# Designing a nanobody against a RelE/ParE family toxin

Target, a type II toxin-antitoxin system RelE/ParE family toxin from Pseudomonadota: MQSFYPETFERDMACTEAEWLLWLPRAVGAHPYQVTGSQAQVSLGAGRLQLAWRVEPPRVIALMRLPRLALRFAFSGVSEEQRHVFMKRFDLYTQRGGG

Starting nanobody: QVQLQESGGGLVQAGGSLRLSCAASGRTSSLKAMGWFRQAPGKEREFVAAIELNWPVTKYVDSVKGRFTISRDNSKNTVYLEMNSLKPEDTAVYYCGATESWTLDIDDPSTYDYWGQGTQVTVSS

Predicted starting complex, target first:
Amino acid sequence: MQSFYPETFERDMACTEAEWLLWLPRAVGAHPYQVTGSQAQVSLGAGRLQLAWRVEPPRVIALMRLPRLALRFAFSGVSEEQRHVFMKRFDLYTQRGGG
Amino acid sequence: QVQLQESGGGLVQAGGSLRLSCAASGRTSSLKAMGWFRQAPGKEREFVAAIELNWPVTKYVDSVKGRFTISRDNSKNTVYLEMNSLKPEDTAVYYCGATESWTLDIDDPSTYDYWGQGTQVTVSS
Repeated sequence: MQSFYPETFERDMACTEAEWLLWLPRAVGAHPYQVTGSQAQVSLGAGRLQLAWRVEPPRVIALMRLPRLALRFAFSGVSEEQRHVFMKRFDLYTQRGGG
Repeated sequence: QVQLQESGGGLVQAGGSLRLSCAASGRTSSLKAMGWFRQAPGKEREFVAAIELNWPVTKYVDSVKGRFTISRDNSKNTVYLEMNSLKPEDTAVYYCGATESWTLDIDDPSTYDYWGQGTQVTVSS
């Protein structure tokens, strides 16, 4: 789990887009958000988080095809402390518990 | 280091369509976003649409949503603006911009490093 969160960074998610979209409301919690195409804008107090994603070719291991999704985080006007608090919840609902 | 060339402008009747192209040349590998802005006589330059080059992120001004579509070619050297259902109020010089800077505000002209010379779009009633 990441211990420092810069204003922008990326994740390689082992999920389909459908799974990601199911997790998203839980991951952002009570923060207002809007989804447009393959991006979401999340209100974080006076700041914001833009999420952008793209479906990647599956990882193929033997006969298994494992889904992949690239996810980009971009915070604006959000302190490092606030990013850490947000990401603690986000990771809880998108890694083991969310998939 | 980067040069931008717009094309595809012209005169069209209201309700018509045009496709603008912006070709980027030079050291284009560092570009993060490209966008279209427009300026009518006596007005400030207005954001129209922008696209990130490495993520499927687009942004549009509200007045063109549903009518205009920004896209890019597979090489990412050229962006397009498909303009449908054109109105006289879309009349302006359309400028292509590009930025090497990472920003959430791809609709803000102050974040753009390179600009083309513009292409005139005139929509007659």

The site lies mostly on the target's β-strands, where Arg48, Arg54 and Arg72 mix with polar residues and small alanines. The nanobody meets it with CDR2 (around positions 52–59) and CDR3 (around 102–111). Numbering is sequential along each chain, and every swap is in the binder.

All structures here, and every rise or fall in affinity, are computed rather than measured.

## Round 1: Val57Ile and Asp105Ser

Predicted affinity decreases sharply. Val57 originally rests against target Gln39 and Gln50, while Asp105 forms a salt bridge with target Arg48. Serine cannot supply that charge, but the variant has no reliable pose to confirm a cause.

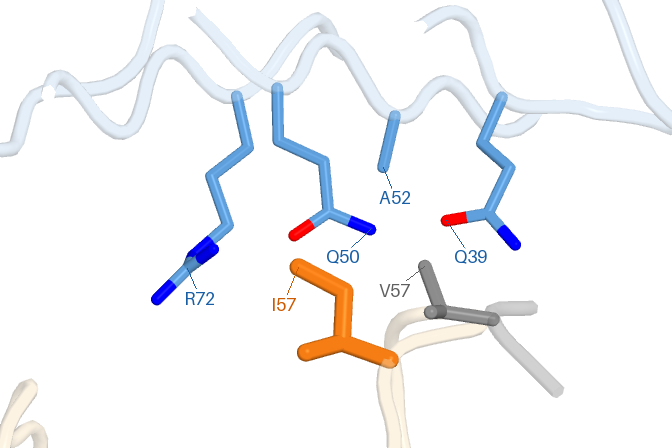
Val57Ile near target Gln39, Gln50, Ala52 and Arg72, with the old side chain gray, the new one orange and target residues blue. Here and below, any dashes link polar atoms that lie close in one sampled model; the text counts only contacts that most of the models share.

## Round 2: Trp55Asp and Leu104Trp

The result is a large decrease in predicted affinity. Trp55 covers a broad target patch including Ala52, Arg54, Ala70 and Arg72, which a small, charged aspartate probably cannot fill. Leu104 lies against target Arg48, Gln50, Ala74 and Ser76. The new residues cannot be placed with confidence.

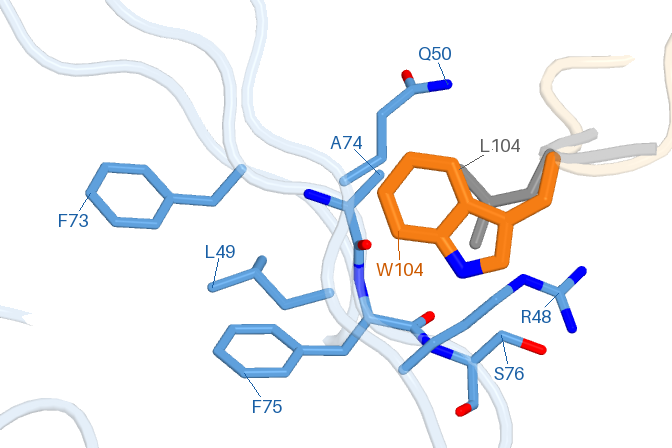
Leu104Trp, overlaid on the earlier pose, near target Arg48, Gln50, Ala74 and Ser76.

## Round 3: Asn54Gln and Leu104Tyr

Predicted affinity decreases. Glutamine lengthens a residue that makes a backbone hydrogen bond to target Arg54, and tyrosine adds bulk at 104. The pose is too uncertain to show which matters.

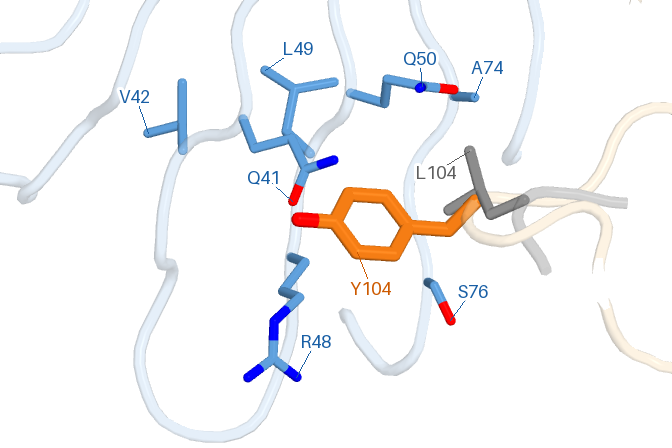
Leu104Tyr near target Arg48, Gln50, Ala74 and Ser76.

## Round 4: Val57Ile, Trp102Asp and Leu104Gly

Predicted affinity increases, and this becomes the working design. The pose shifts, bringing Ile57 onto target Ala52, Arg72 and Ala74. Where Trp102 leaned on target Thr8, Arg72 and Ala74, Asp102 makes backbone hydrogen bonds to Thr8 and Arg72. Gly104 gives up leucine's packing for a backbone bond to target Thr8.

Smaller residues may let CDR3 settle closer, offsetting the loss of Asp105's salt bridge, though no swap can be credited alone.

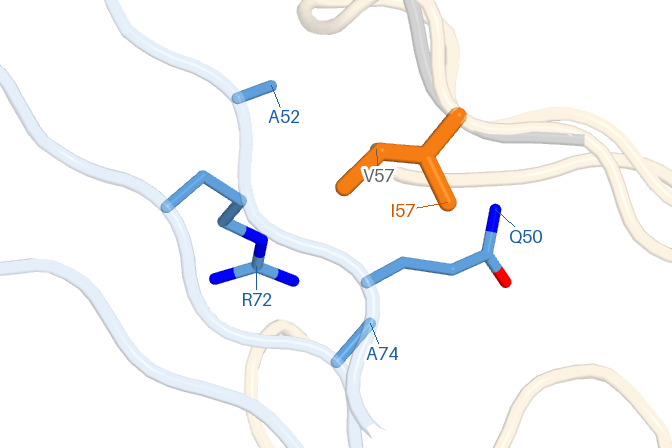
Val57Ile, with the old binder overlaid on the new pose, near target Gln50, Ala52, Arg72 and Ala74.

## Round 5: Lys59Thr and Thr111Val

The pair increases predicted affinity and is carried forward. Lys59 hydrogen-bonded to target Ser76, whereas the shorter Thr59 bonds to Gln50. Position 111 has no lasting target contact before or after. Elsewhere, Asp102 gains a salt bridge with target Arg72 and a hydrogen bond to Thr8, and Gly104's backbone bonds to target Arg48. Removing a positive charge near these arginines may help.

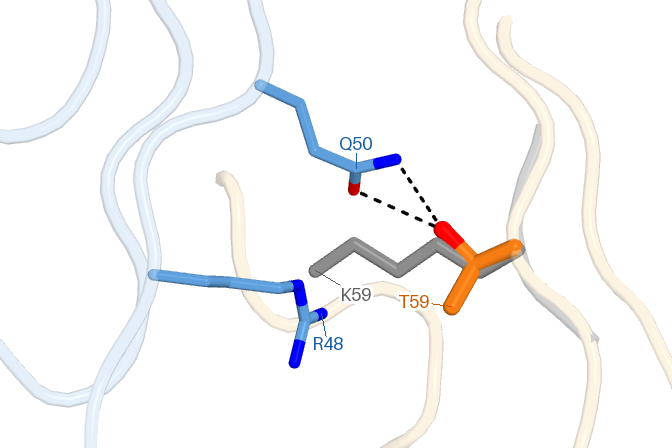
Lys59Thr, with the old binder overlaid on the new pose, near target Arg48 and Gln50.

## Round 6: Glu52Tyr, Ile57Val and Asp105Ser

A steep decrease in predicted affinity follows. Tyrosine cannot keep Glu52's salt bridge with target Arg72, and valine trims a side chain now seated on target Gln50 and Ala52. Asp105 had been bonding to target Ser76. No dependable pose emerges to separate these effects.

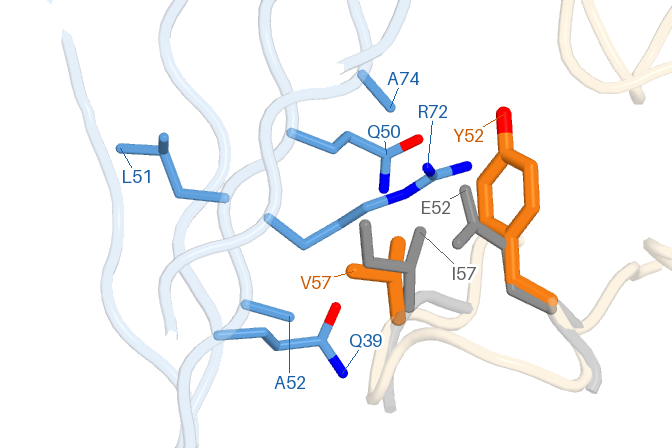
Ile57Val and Glu52Tyr, overlaid on the earlier pose, near target Gln50, Ala52 and Arg72.

## Round 7: Trp55Val and Asp105Ile

Predicted affinity decreases greatly. Valine is hydrophobic but probably too small for Trp55's patch, and isoleucine's side chain cannot replace Asp105's hydrogen bond to target Ser76. The pose is unresolved, so both explanations are tentative.

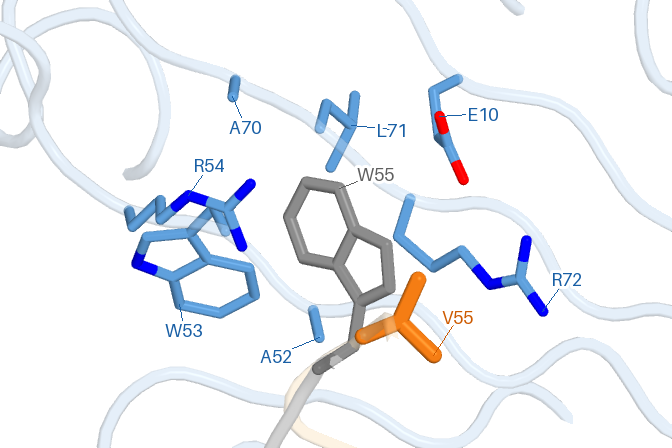
Trp55Val, overlaid on the earlier pose, near target Glu10, Ala52, Arg54, Ala70 and Arg72.

## Round 8: Ile57Val, Asp102Trp and Gly104Leu

Reversing the round 4 swaps decreases predicted affinity by a wide margin. Val57 returns to target Gln39, and Trp102 and Leu104 pack around target Ala74 again. Gone are the bonds from 102 and 104 to target Thr8, Arg72 and Arg48, along with backbone bonds from Pro56 and Thr58. Hydrophobic bulk seems a poor substitute for these polar links.

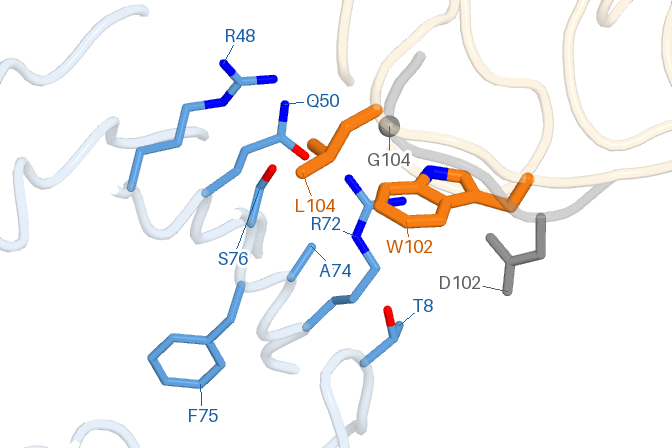
Gly104Leu and Asp102Trp, with the old binder overlaid on the new pose, near target Thr8, Arg48, Arg72 and Ala74.

## Round 9: Thr103Val and Asp107Ile

Here predicted affinity decreases substantially. Position 103 only grazes the target with either residue. Asp107, however, formed a salt bridge with target Arg48, while Ile107 merely brushes Ser76. Asp102 and Gly104 lose bonds too, suggesting that CDR3's contacts depend on one another.

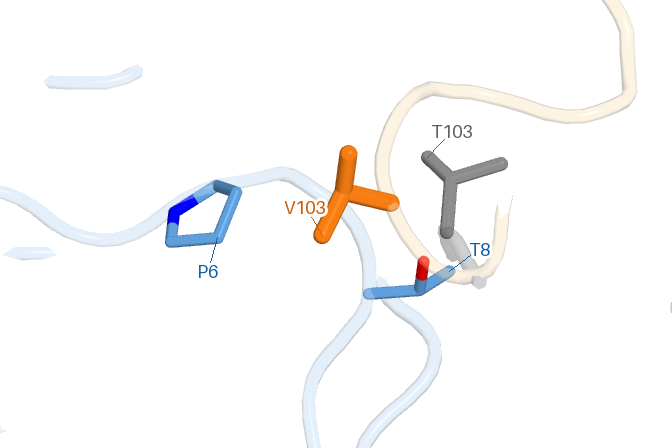
Thr103Val, with the old binder overlaid on the new pose, near target Pro6 and Thr8.

## Round 10: Pro56Gly and Asp105Ser

Predicted affinity increases, so both swaps join the working design. Gly56 keeps the backbone bond to target Gln39 while giving up proline's contact with Ala52. Ser105 preserves the hydrogen bond to target Ser76 and removes a negative charge beside Glu7, plausibly easing repulsion. Trp55 and Asp102 gain packing on target Trp53 and Thr8, respectively.

Asp105Ser also appeared in rounds 1 and 6, so its effect may depend on the accompanying residues.

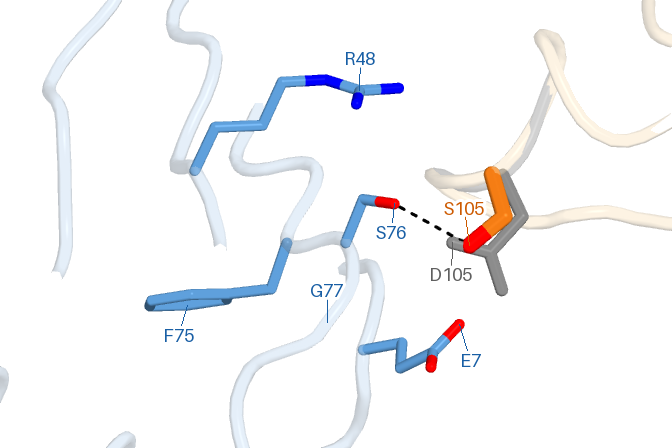
Asp105Ser near target Glu7, Arg48 and Ser76.

## Round 11: Gly104His and Asp107Tyr

These swaps bring a large decrease in predicted affinity. His104 packs against target Thr8 and Ala74 through Ser76 and bonds to Gln50, replacing glycine's backbone bond to Arg48. Tyr107 loses the salt bridge to that same arginine, and Thr59 and Ser105 lose their hydrogen bonds. Histidine's new contacts apparently cannot compensate.

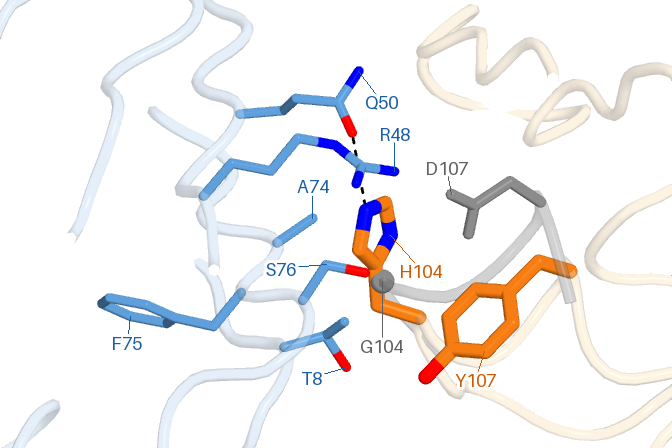
Gly104His and Asp107Tyr near target Thr8, Arg48, Gln50 and Ser76.

## Round 12: Gly56Tyr, Ser105Tyr and Asp107Asn

Predicted affinity decreases heavily. Tyr56 only skims target Gln39, and Tyr105 rests on target Glu7 instead of bonding to Ser76. Asn107 resembles aspartate in shape but makes no stable contact, suggesting that target Arg48 needs the charge. Gly104's bond to that arginine also disappears.

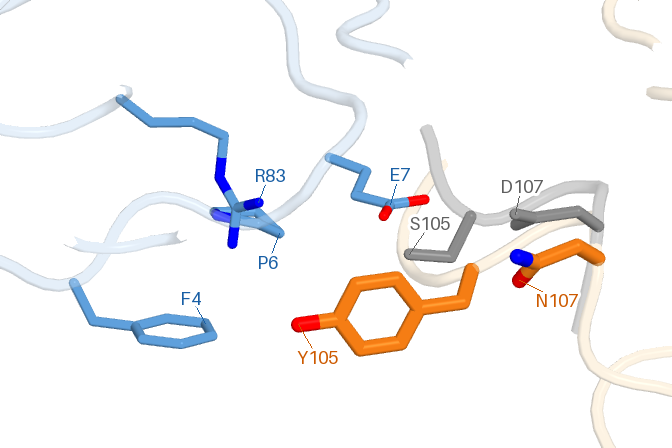
Ser105Tyr and Asp107Asn, with the old binder overlaid on the new pose, near target Phe4, Pro6, Glu7 and Arg83.

## Round 13: Asn54Glu and Gly104Asn

The decrease in predicted affinity is large. Glu54 trades asparagine's hydrogen bonds to target Arg54 for a salt bridge, but sits near the like-charged target Glu10. Asn104 bonds to target Phe75 and Ser76 instead of Arg48. Meanwhile, binder Glu52 loses its salt bridge and Asp102 its hold on target Thr8, so the new bonds may come at the expense of established ones.

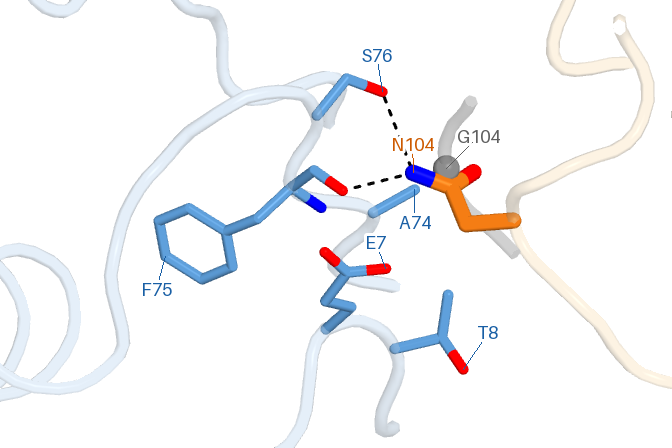
Gly104Asn near target Thr8, Ala74, Phe75 and Ser76.

## Round 14: Ile57Arg and Gly104Asn

Predicted affinity decreases markedly. Arginine puts a long, charged side chain where Ile57 fitted against target Gln50 and Ala52, and asparagine adds bulk where Gly104 bonded to target Arg48. Either could disturb the fit, but there is no trustworthy pose to check.

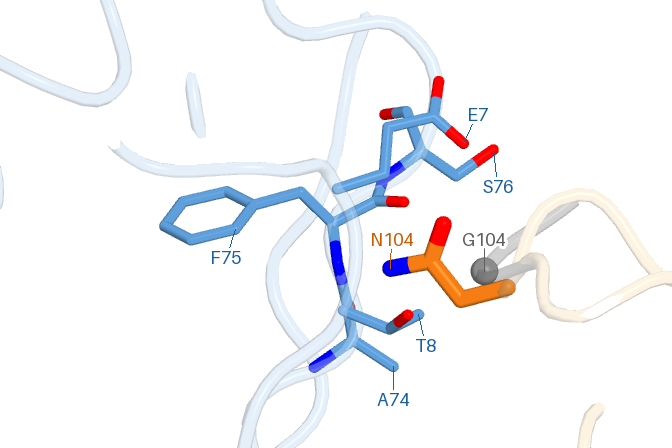
Gly104Asn, overlaid on the earlier pose, near target Thr8, Ala74, Phe75 and Ser76.

## Round 15: Thr58Ser and Asp102Pro

Together these decrease predicted affinity considerably. Ser58 retains the backbone bond to target Gln50. Pro102, lacking both a charge and a backbone NH, loses aspartate's links to target Thr8 and Arg72. Gly104, Ser105 and Asp107 also lose their bonds, making proline the likelier cause.

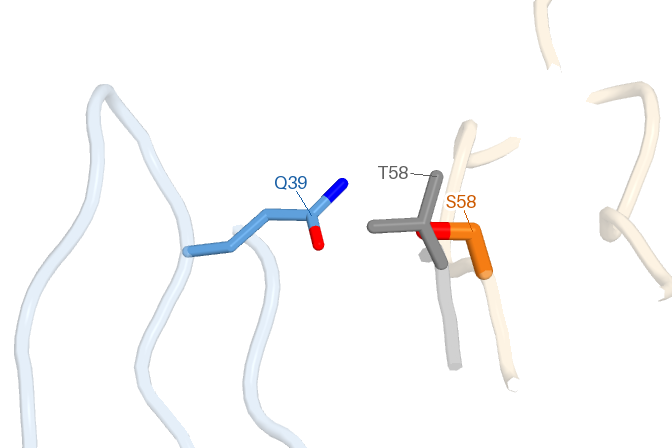
Thr58Ser near target Gln39.

## Round 16: Trp55Phe and Thr59Ser

Although both swaps are conservative, predicted affinity decreases sharply. Phenylalanine offers less surface than Trp55 spreads over the target, and serine keeps the hydroxyl with which Thr59 can bond to target Gln50 but drops its methyl group. With the pose uncertain, the cause stays open.

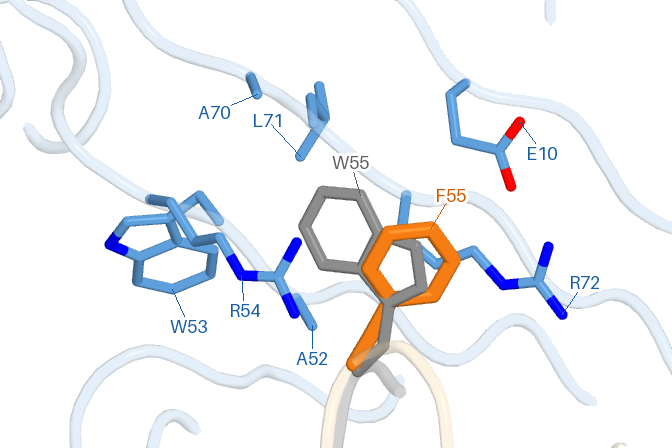
Trp55Phe, overlaid on the earlier pose, near target Glu10, Ala52, Arg54, Ala70 and Arg72.

## Round 17: Thr59Arg, Ser105Gly and Asp107Tyr

Predicted affinity shows a large decrease. Arg59 bonds to target Ser76 rather than Gln50, as lysine did. Gly105 and Tyr107 give up their links to target Ser76 and Arg48 and hardly reach Glu7. Asp102 loses its contacts, and binder Lys65 comes near target Arg48. Added positive charge probably suits this surface poorly.

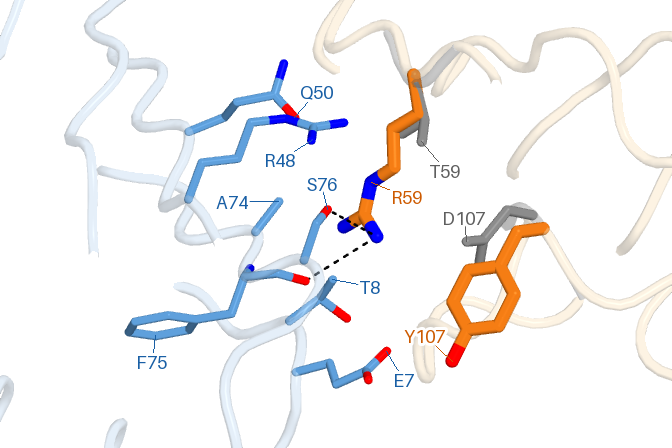
Thr59Arg and Asp107Tyr, with the old binder overlaid on the new pose, near target Glu7, Arg48, Gln50 and Ser76.

## Round 18: Asn54Ser and Gly104Thr

Predicted affinity decreases steeply. Ser54 makes only glancing contact with target Arg54, where asparagine hydrogen-bonded. Thr104 exchanges the bond to target Arg48 for contacts with Ala74, Phe75 and Ser76. As in round 13, binder Glu52 loses its salt bridge and Asp102 releases target Thr8, suggesting a similar disturbance.

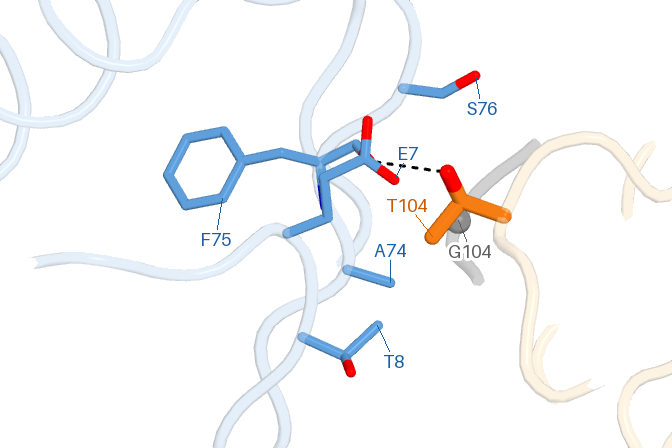
Gly104Thr near target Ala74, Phe75 and Ser76.

## What this target wants from a binder

The best design comes from round 10, with a confidently modelled interface and much higher predicted affinity than the start. It carries Pro56Gly, Val57Ile, Lys59Thr, Trp102Asp, Leu104Gly, Asp105Ser and Thr111Val.

Final nanobody: QVQLQESGGGLVQAGGSLRLSCAASGRTSSLKAMGWFRQAPGKEREFVAAIELNWGITTYVDSVKGRFTISRDNSKNTVYLEMNSLKPEDTAVYYCGATESDTGSIDDPSVYDYWGQGTQVTVSS

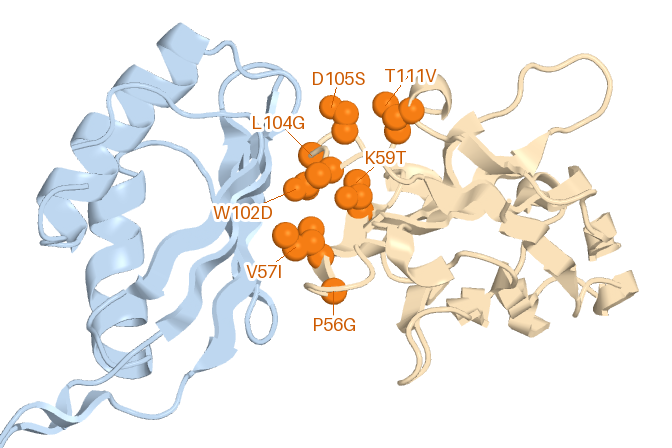
The final complex, with the target pale blue, the binder pale orange and side chains that differ from the start as orange spheres.

Because the swaps came in groups, preferences at single positions are inferences. In CDR2, the predictions favor acidic Glu52 opposite target Arg72, neutral Asn54 bonding to target Arg54, and the broad ring of Trp55 over target Ala52 and Ala70. Gly56 and Thr58 supply backbone bonds to target Gln39 and Gln50, hydrophobic Ile57 fits against target Ala52, and short, polar Thr59 bonds to target Gln50.

In CDR3, they favor small residues and well-placed acids: Asp102 for target Thr8 and Arg72, Gly104 and Asp107 for target Arg48, and neutral Ser105 for target Ser76.

The predictions argue against shrinking Trp55, adding a side chain at 104, placing positive charge at 57 or 59, removing the acids that pair with target arginines, or adding acids beside target Glu7 and Glu10.